Scientist: The target is 8-oxo-dGTP diphosphatase from Synergistota: MSERKKVTAAVIFKNGKVLVAQRSPESSLPNKWEFPGGKMEENETPEDCLKREIQEELNIDIKVKEYLCSSFFDYNHISIELMAYTCEWQSGKLKNNEHQALSWLNPEELRGLDMAPADWPIVEFILKS

The starting minibinder is: QETIIEKLEEAADKIFEAKMEFIKEAAKKYGGKVGYFSQKDVEVFEKMAKVYQFIMKILEILQ

Predicted complex (target, then binder):
Amino acid sequence: MSERKKVTAAVIFKNGKVLVAQRSPESSLPNKWEFPGGKMEENETPEDCLKREIQEELNIDIKVKEYLCSSFFDYNHISIELMAYTCEWQSGKLKNNEHQALSWLNPEELRGLDMAPADWPIVEFILKS
Amino acid sequence: QETIIEKLEEAADKIFEAKMEFIKEAAKKYGGKVGYFSQKDVEVFEKMAKVYQFIMKILEILQ
Repeated sequence: MSERKKVTAAVIFKNGKVLVAQRSPESSLPNKWEFPGGKMEENETPEDCLKREIQEELNIDIKVKEYLCSSFFDYNHISIELMAYTCEWQSGKLKNNEHQALSWLNPEELRGLDMAPADWPIVEFILKS
Repeated sequence: QETIIEKLEEAADKIFEAKMEFIKEAAKKYGGKVGYFSQKDVEVFEKMAKVYQFIMKILEILQ
């Protein structure tokens, strides 16, 4: 059995919109949209992982707020455990350091986005609230 | 009022509802916040997503 990756996702709100990021064409899920985040390192909490990854990828500081959901996905030789949290942008200037594209969307606009499969439970929770 | 656009919008809504129901069913196995999605589950979900995208593309052309 392949080892399951523990991954975090940040649902970052600003002015009623949520931030989504498009994966690069060279990634394992090319061109899919996702909530930004990343793989947890050894002995890292989800909160610390989110703060580190978001600073690296987006050049902003966030406050990690509420746990939303976790899901387990097996797809294209990837096994992940995805843990999602709501976050607030606290400071910094948004800069795209890693993704193909970034977009701020109204929650209803998420319905039409080509999201990575593992991120769709997050969309459900966002649209239900 | 029935128009081609209205019918396609209704179809898109139904496909989206089916996608969300598929996720909800997977989540039930783990208490509503956790779900397991096998390779087959993901393939079905992705095909529903593509159907949705095709409908939205047709709507774009008609509008």

All structures and substitution effects here come from computational predictions, not measurements.

What does F16→P + G32→I do in the binder?

Colleague: The predicted effect is negative. Neither the starting design, our baseline, nor this mutant docks reliably, so contacts cannot explain it. Proline may disrupt the binder's first helix.

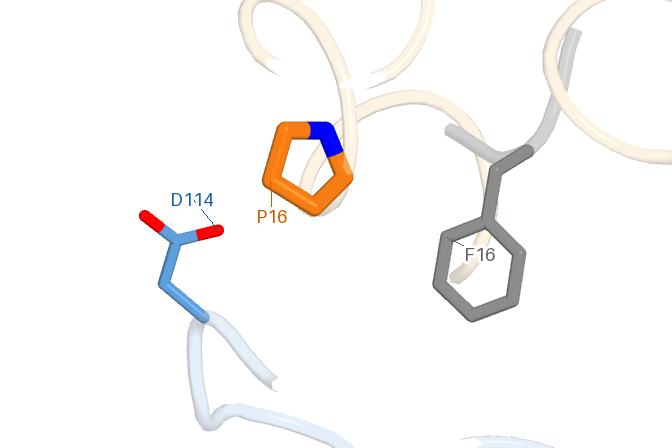
F16→P near target D114, with the old binder overlaid on the new pose, the old side chain gray, the new orange and target residues blue. Each close-up shows one of several predicted models, with close polar atoms joined by dashes; the description keeps to bonds found in a majority of the models.

Scientist: What about V34→L + Q39→L?

Colleague: It is predicted to destabilize the complex. The leucines sit in the binder's strand and second helix, but its placement remains too uncertain to say why.

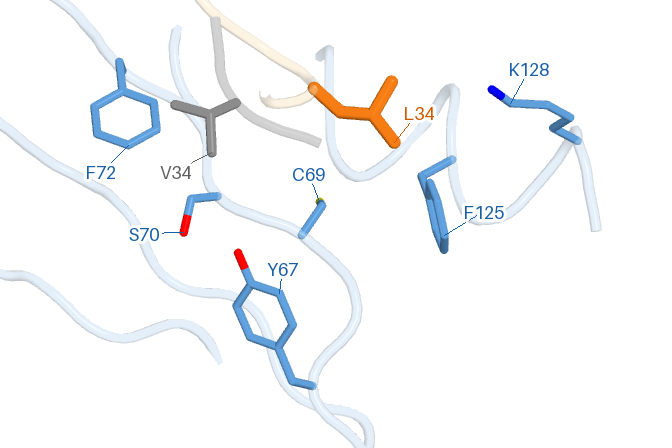
V34→L near target Y67, F72 and F125.

Scientist: And K19→I + K24→W?

Colleague: The predicted effect is negative. Two charged residues in the first helix become hydrophobic, with no dependable pose to interpret.

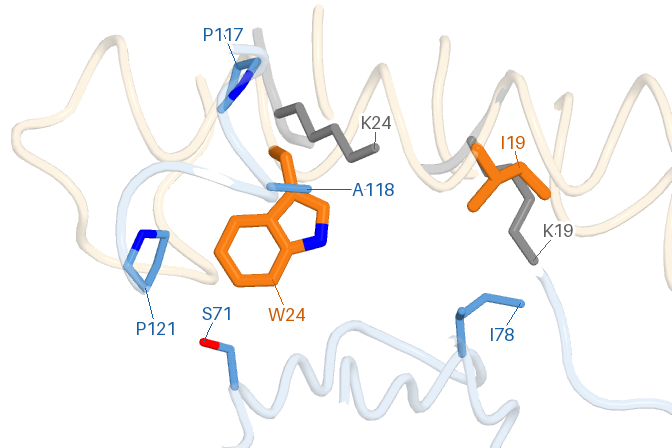
K19→I + K24→W near target S71, P117 and P121, with the old binder overlaid on the new pose.

Scientist: How does V34→T + Q39→K fare?

Colleague: This mutant is predicted to destabilize the complex. Like the leucines at these positions, polar replacements leave the docking unresolved.

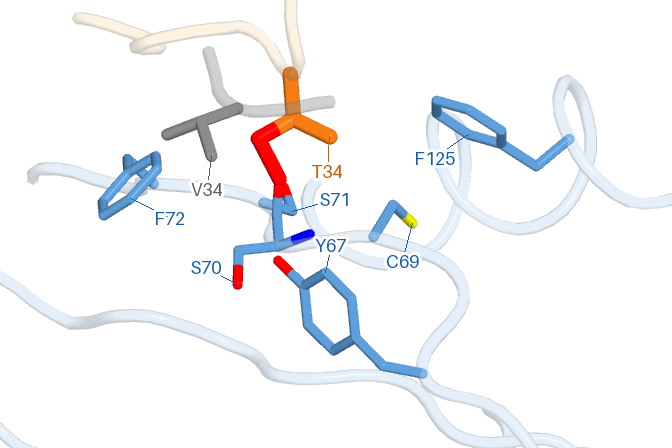
V34→T near target Y67, S70 and F72.

Scientist: What happens with S38→D + A49→N?

Colleague: The predicted effect is strongly positive, and this becomes the baseline. The binder now has a credible pose. Its N49, in the second helix, hydrogen-bonds to target D114, which an alanine side chain cannot do, while its loop residue D38 only grazes target D74. That suggests a larger role for the asparagine, but neither substitution is tested alone.

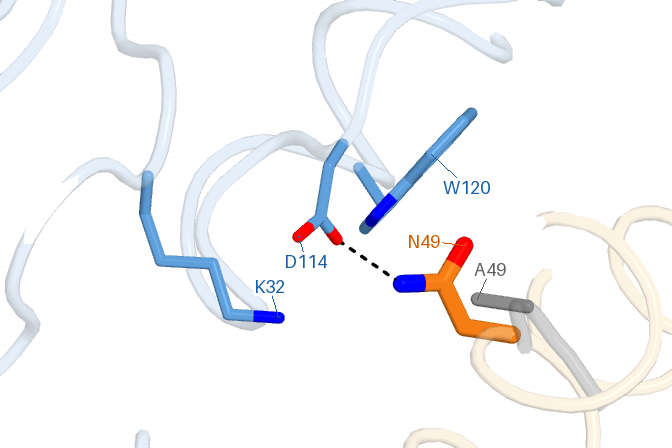
A49→N near target K32, D114 and W120.

Scientist: And F37→P + V42→Q?

Colleague: It is predicted to destabilize the complex greatly. Binder F37 makes backbone hydrogen bonds with target F72 and D74 and rests against target F73 and P121. Proline, lacking both the backbone NH and the aromatic ring, keeps none of this. Binder Q42 gains a bond to the target's D74 backbone but loses valine's packing against Y75 and P117. Disrupted strand pairing is a likely contributor.

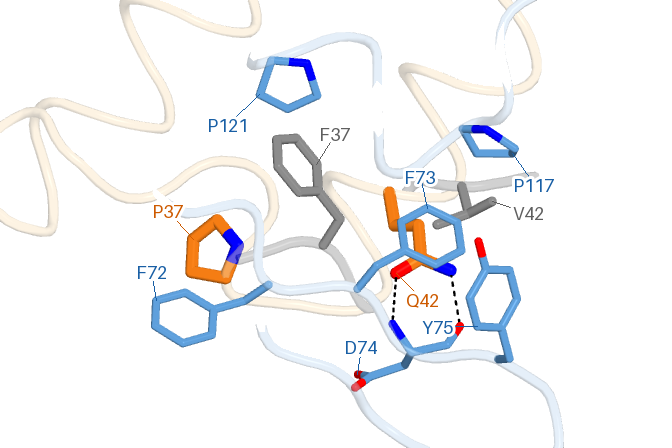
F37→P + V42→Q near target F72, F73, D74 and Y75.

Scientist: What does A27→R + G35→A do?

Colleague: The pair is predicted to stabilize the complex and is carried forward. Binder A27, in the first helix, has no lasting contact, whereas arginine reaches the target to form a salt bridge with E124, bond to the P121 backbone and lie against F125. Binder A35 keeps glycine's backbone pairing with target S70 and F72. Either substitution may contribute.

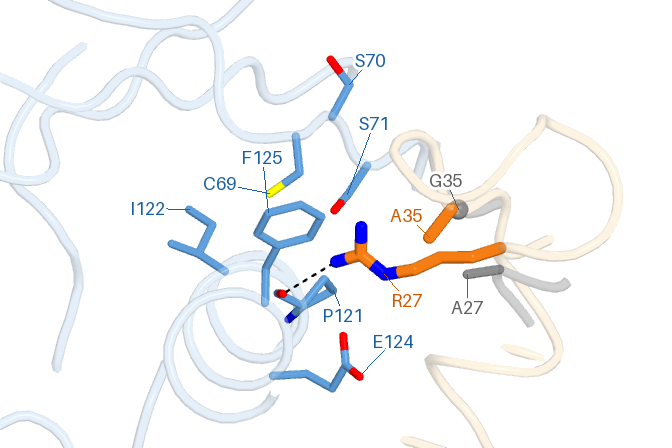
A27→R + G35→A near target S70, P121, E124 and F125.

Scientist: How about M20→K + V34→N?

Colleague: The predicted effect is strongly negative. Binder M20 nestles against target W120 and E124, while lysine only brushes E124. Binder N34 retains valine's contact with target F72 and adds a hydrogen bond to target Y67. Losing hydrophobic cover on the tryptophan may outweigh that gain.

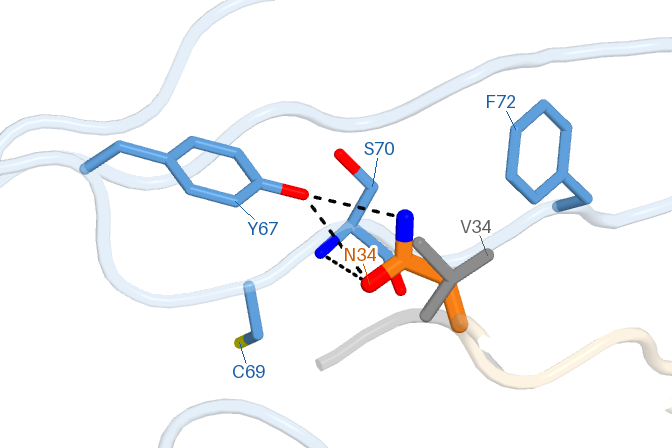
V34→N near target Y67 and F72.

Scientist: And K33→R + Y52→W?

Colleague: The predicted effect is neutral, so the baseline stays. Binder R33 keeps lysine's contacts and adds bonds to the target backbone at Y67 and L68. Binder W52 trades tyrosine's bond to the target's R111 backbone for packing against G112, L113, D114 and W120. Contact with target P117 is lost elsewhere, perhaps offsetting the gains.

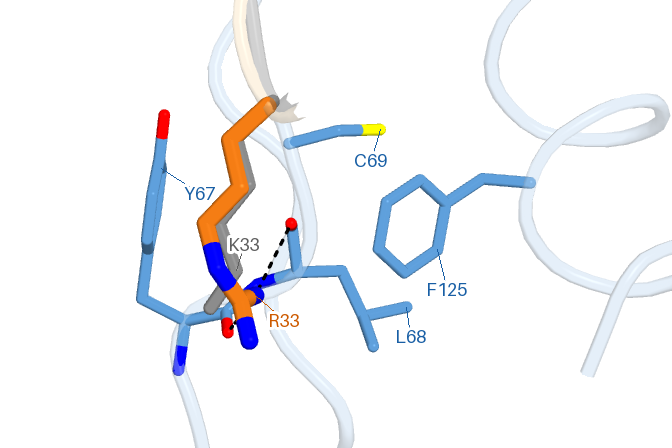
K33→R near target Y67, L68 and F125.

Scientist: What comes of A35→L + Y52→E?

Colleague: Predicted stability is essentially unchanged, and neither is kept. Binder L35 preserves the strand pairing and adds packing against target S71 and P121, while binder E52 loses tyrosine's bond to target R111. The changes may cancel.

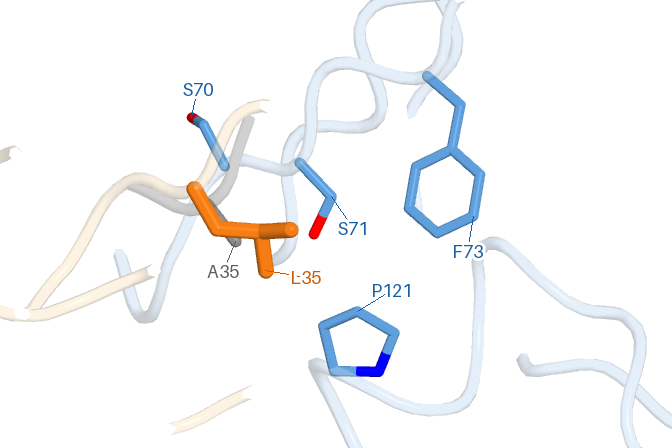
A35→L near target S70, S71 and P121.

Scientist: What about R27→M + Q39→P?

Colleague: It is predicted to destabilize the complex. Methionine still meets target F125 but cannot reproduce arginine's salt bridge or hydrogen bond, a plausible cost. Binder P39 settles against target D74, which the glutamine only skims.

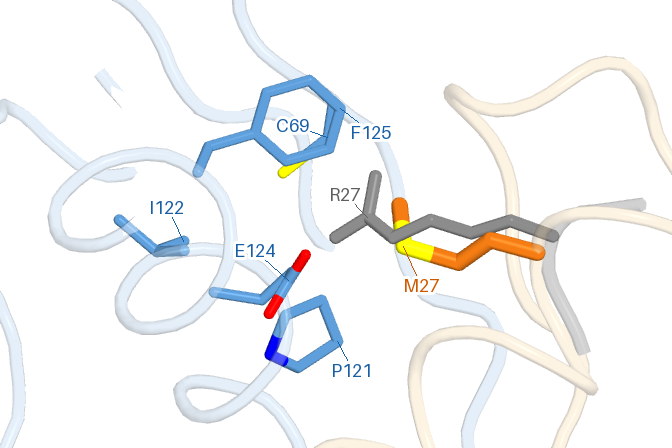
R27→M near target P121, E124 and F125.

Scientist: And D13→V + R27→I?

Colleague: Here the predicted effect is negative. The salt bridges from binder D13 to target R111 and from binder R27 to target E124 both disappear. Valine makes no persistent contact, and isoleucine merely leans on target E124 and F125, suggesting that matching charges matter along the first helix.

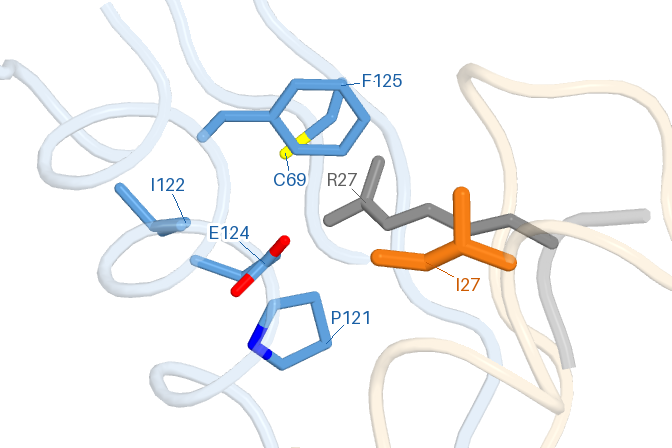
R27→I near target E124 and F125.

Scientist: How does R27→N + A35→S compare?

Colleague: It is predicted to destabilize the complex. Binder S35 maintains the backbone pairing, but binder N27 hardly reaches target E124 and F125. Polarity apparently cannot replace arginine's length and charge, though the serine may share responsibility.

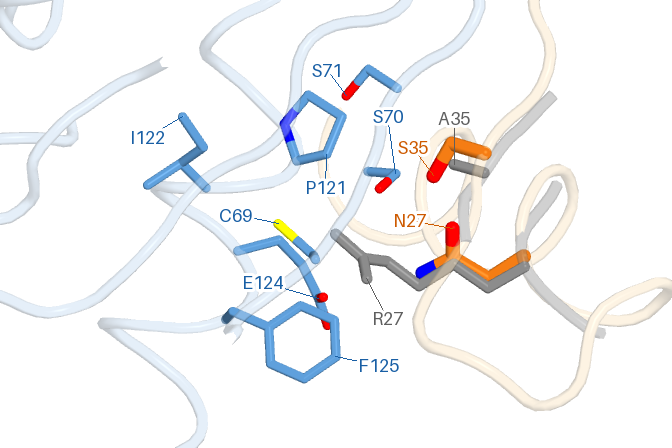
R27→N + A35→S near target S70, E124 and F125.

Scientist: What does F16→K + K33→L do?

Colleague: The predicted effect is strongly negative. Binder F16 fits against target R111, W120 and L127, whereas lysine retains only R111, a like charge. The salt bridge from binder D13 also goes. Binder L33 keeps the old contacts with target Y67, S70 and F125, so losing the phenylalanine seems the likelier cause.

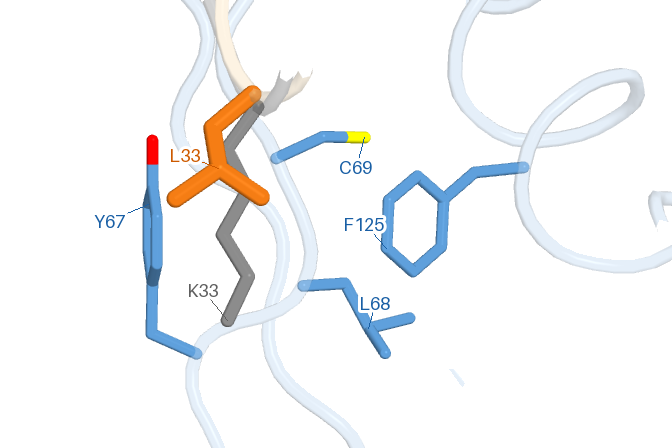
K33→L near target Y67 and F125.

Scientist: And G32→P + M56→L?

Colleague: The predicted effect is positive, making this the baseline. Binder L56, in the second helix, sits against target G112, where methionine has no consistent contact. Binder P32, like the glycine, only grazes target F125 and K128, but may stiffen its loop. Elsewhere, binder E46 gains a salt bridge with target K32 while some other contacts fade, so the cause is uncertain.

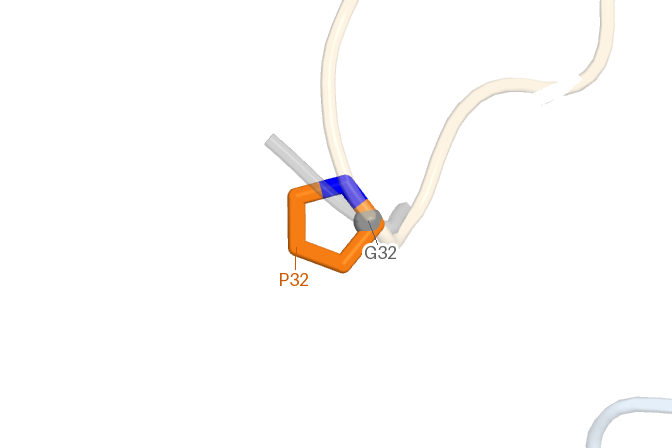
G32→P, with no target residue near enough to be drawn.

Scientist: What happens with F16→D + N49→K?

Colleague: This is predicted to destabilize the complex severely, and the binder can no longer be placed reliably. Aspartate replaces the ring that lies against target W120 and L127, and lysine replaces the amide bonded to target D114. Charge probably suits that hydrophobic patch poorly, but the two effects cannot be separated.

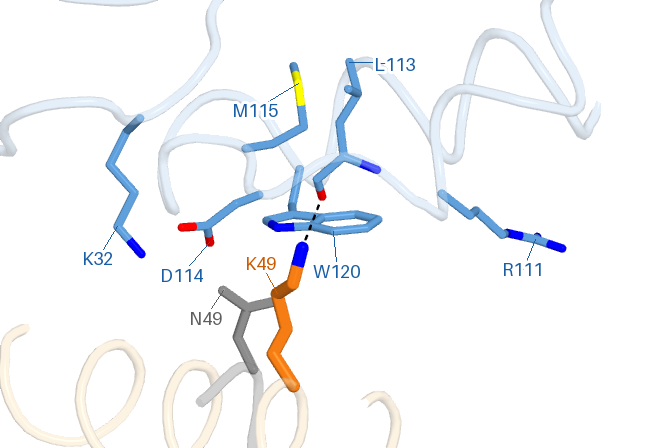
N49→K near target K32, D114 and W120.

Scientist: How about Q39→P + V44→I?

Colleague: The predicted effect is neutral, leaving the baseline in place. Binder Q39 now hydrogen-bonds with target D74 and N76, and proline exchanges those bonds for packing against the same residues. Neither valine nor isoleucine at binder position 44 steadily engages the target.

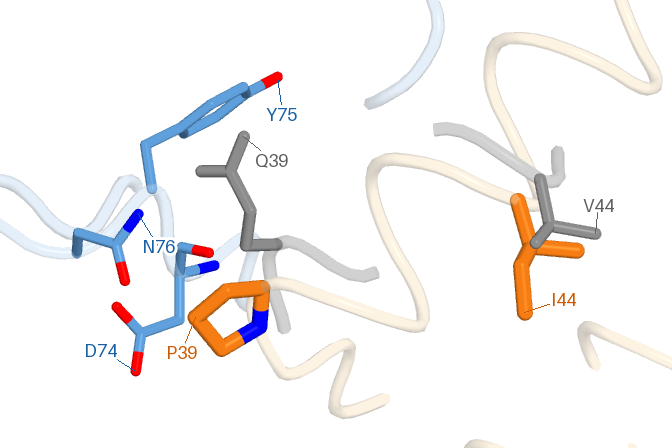
Q39→P + V44→I near target D74, Y75 and N76.

Scientist: And K19→M + Q39→P?

Colleague: Predicted stability is about the same, so this mutant is not adopted. Methionine rests on target W120 as lysine does, suggesting that this contact needs no charge. Proline again swaps hydrogen bonds for packing.

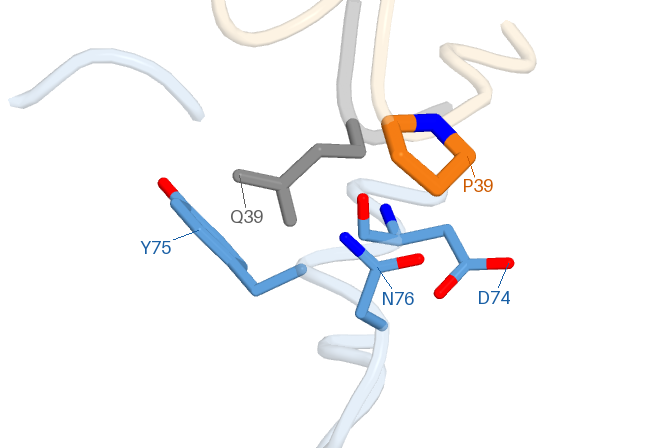
Q39→P near target D74, Y75 and N76.

Scientist: Which design is best overall?

Colleague: The one carrying S38→D + A49→N + A27→R + G35→A + G32→P + M56→L. Its predicted effect relative to the start is strongly positive, and its interface is confidently modelled.

Its sequence is: QETIIEKLEEAADKIFEAKMEFIKEARKKYGPKVAYFDQKDVEVFEKMNKVYQFILKILEILQ

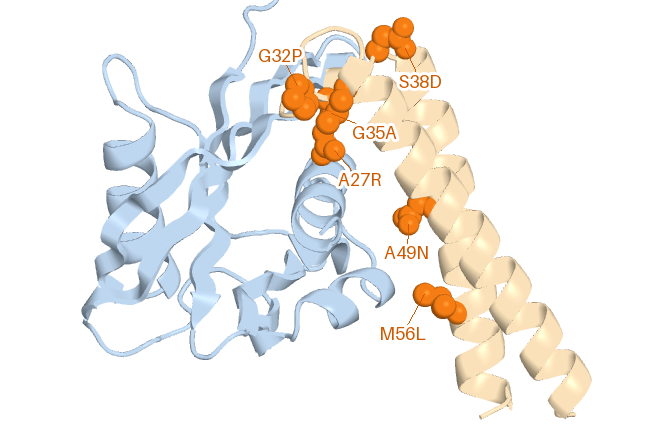
The final complex, with the target pale blue, the binder pale orange and side chains that differ from the start as orange spheres.

Scientist: What does this target want from a binder?

Colleague: The predictions favor backbone pairing with target S70, F72 and D74 through binder positions 33, 35 and 37, with binder F37 and V42 covering target F73. They also favor hydrophobic side chains around target W120, supplied by binder F16, M20, I23 and F45. Around that core they prefer matched polar partners: binder D13 for target R111, a long, positive R27 for target E124, and the N49 amide for target D114. Binder P32 and L56 are favored together, while positions 19, 39 and 52 appear more tolerant.

Because the substitutions come in pairs, individual roles remain inferences. Still, the predictions argue against proline at binder position 37, charge at 16 or 20, and neutral replacements for the arginine at 27.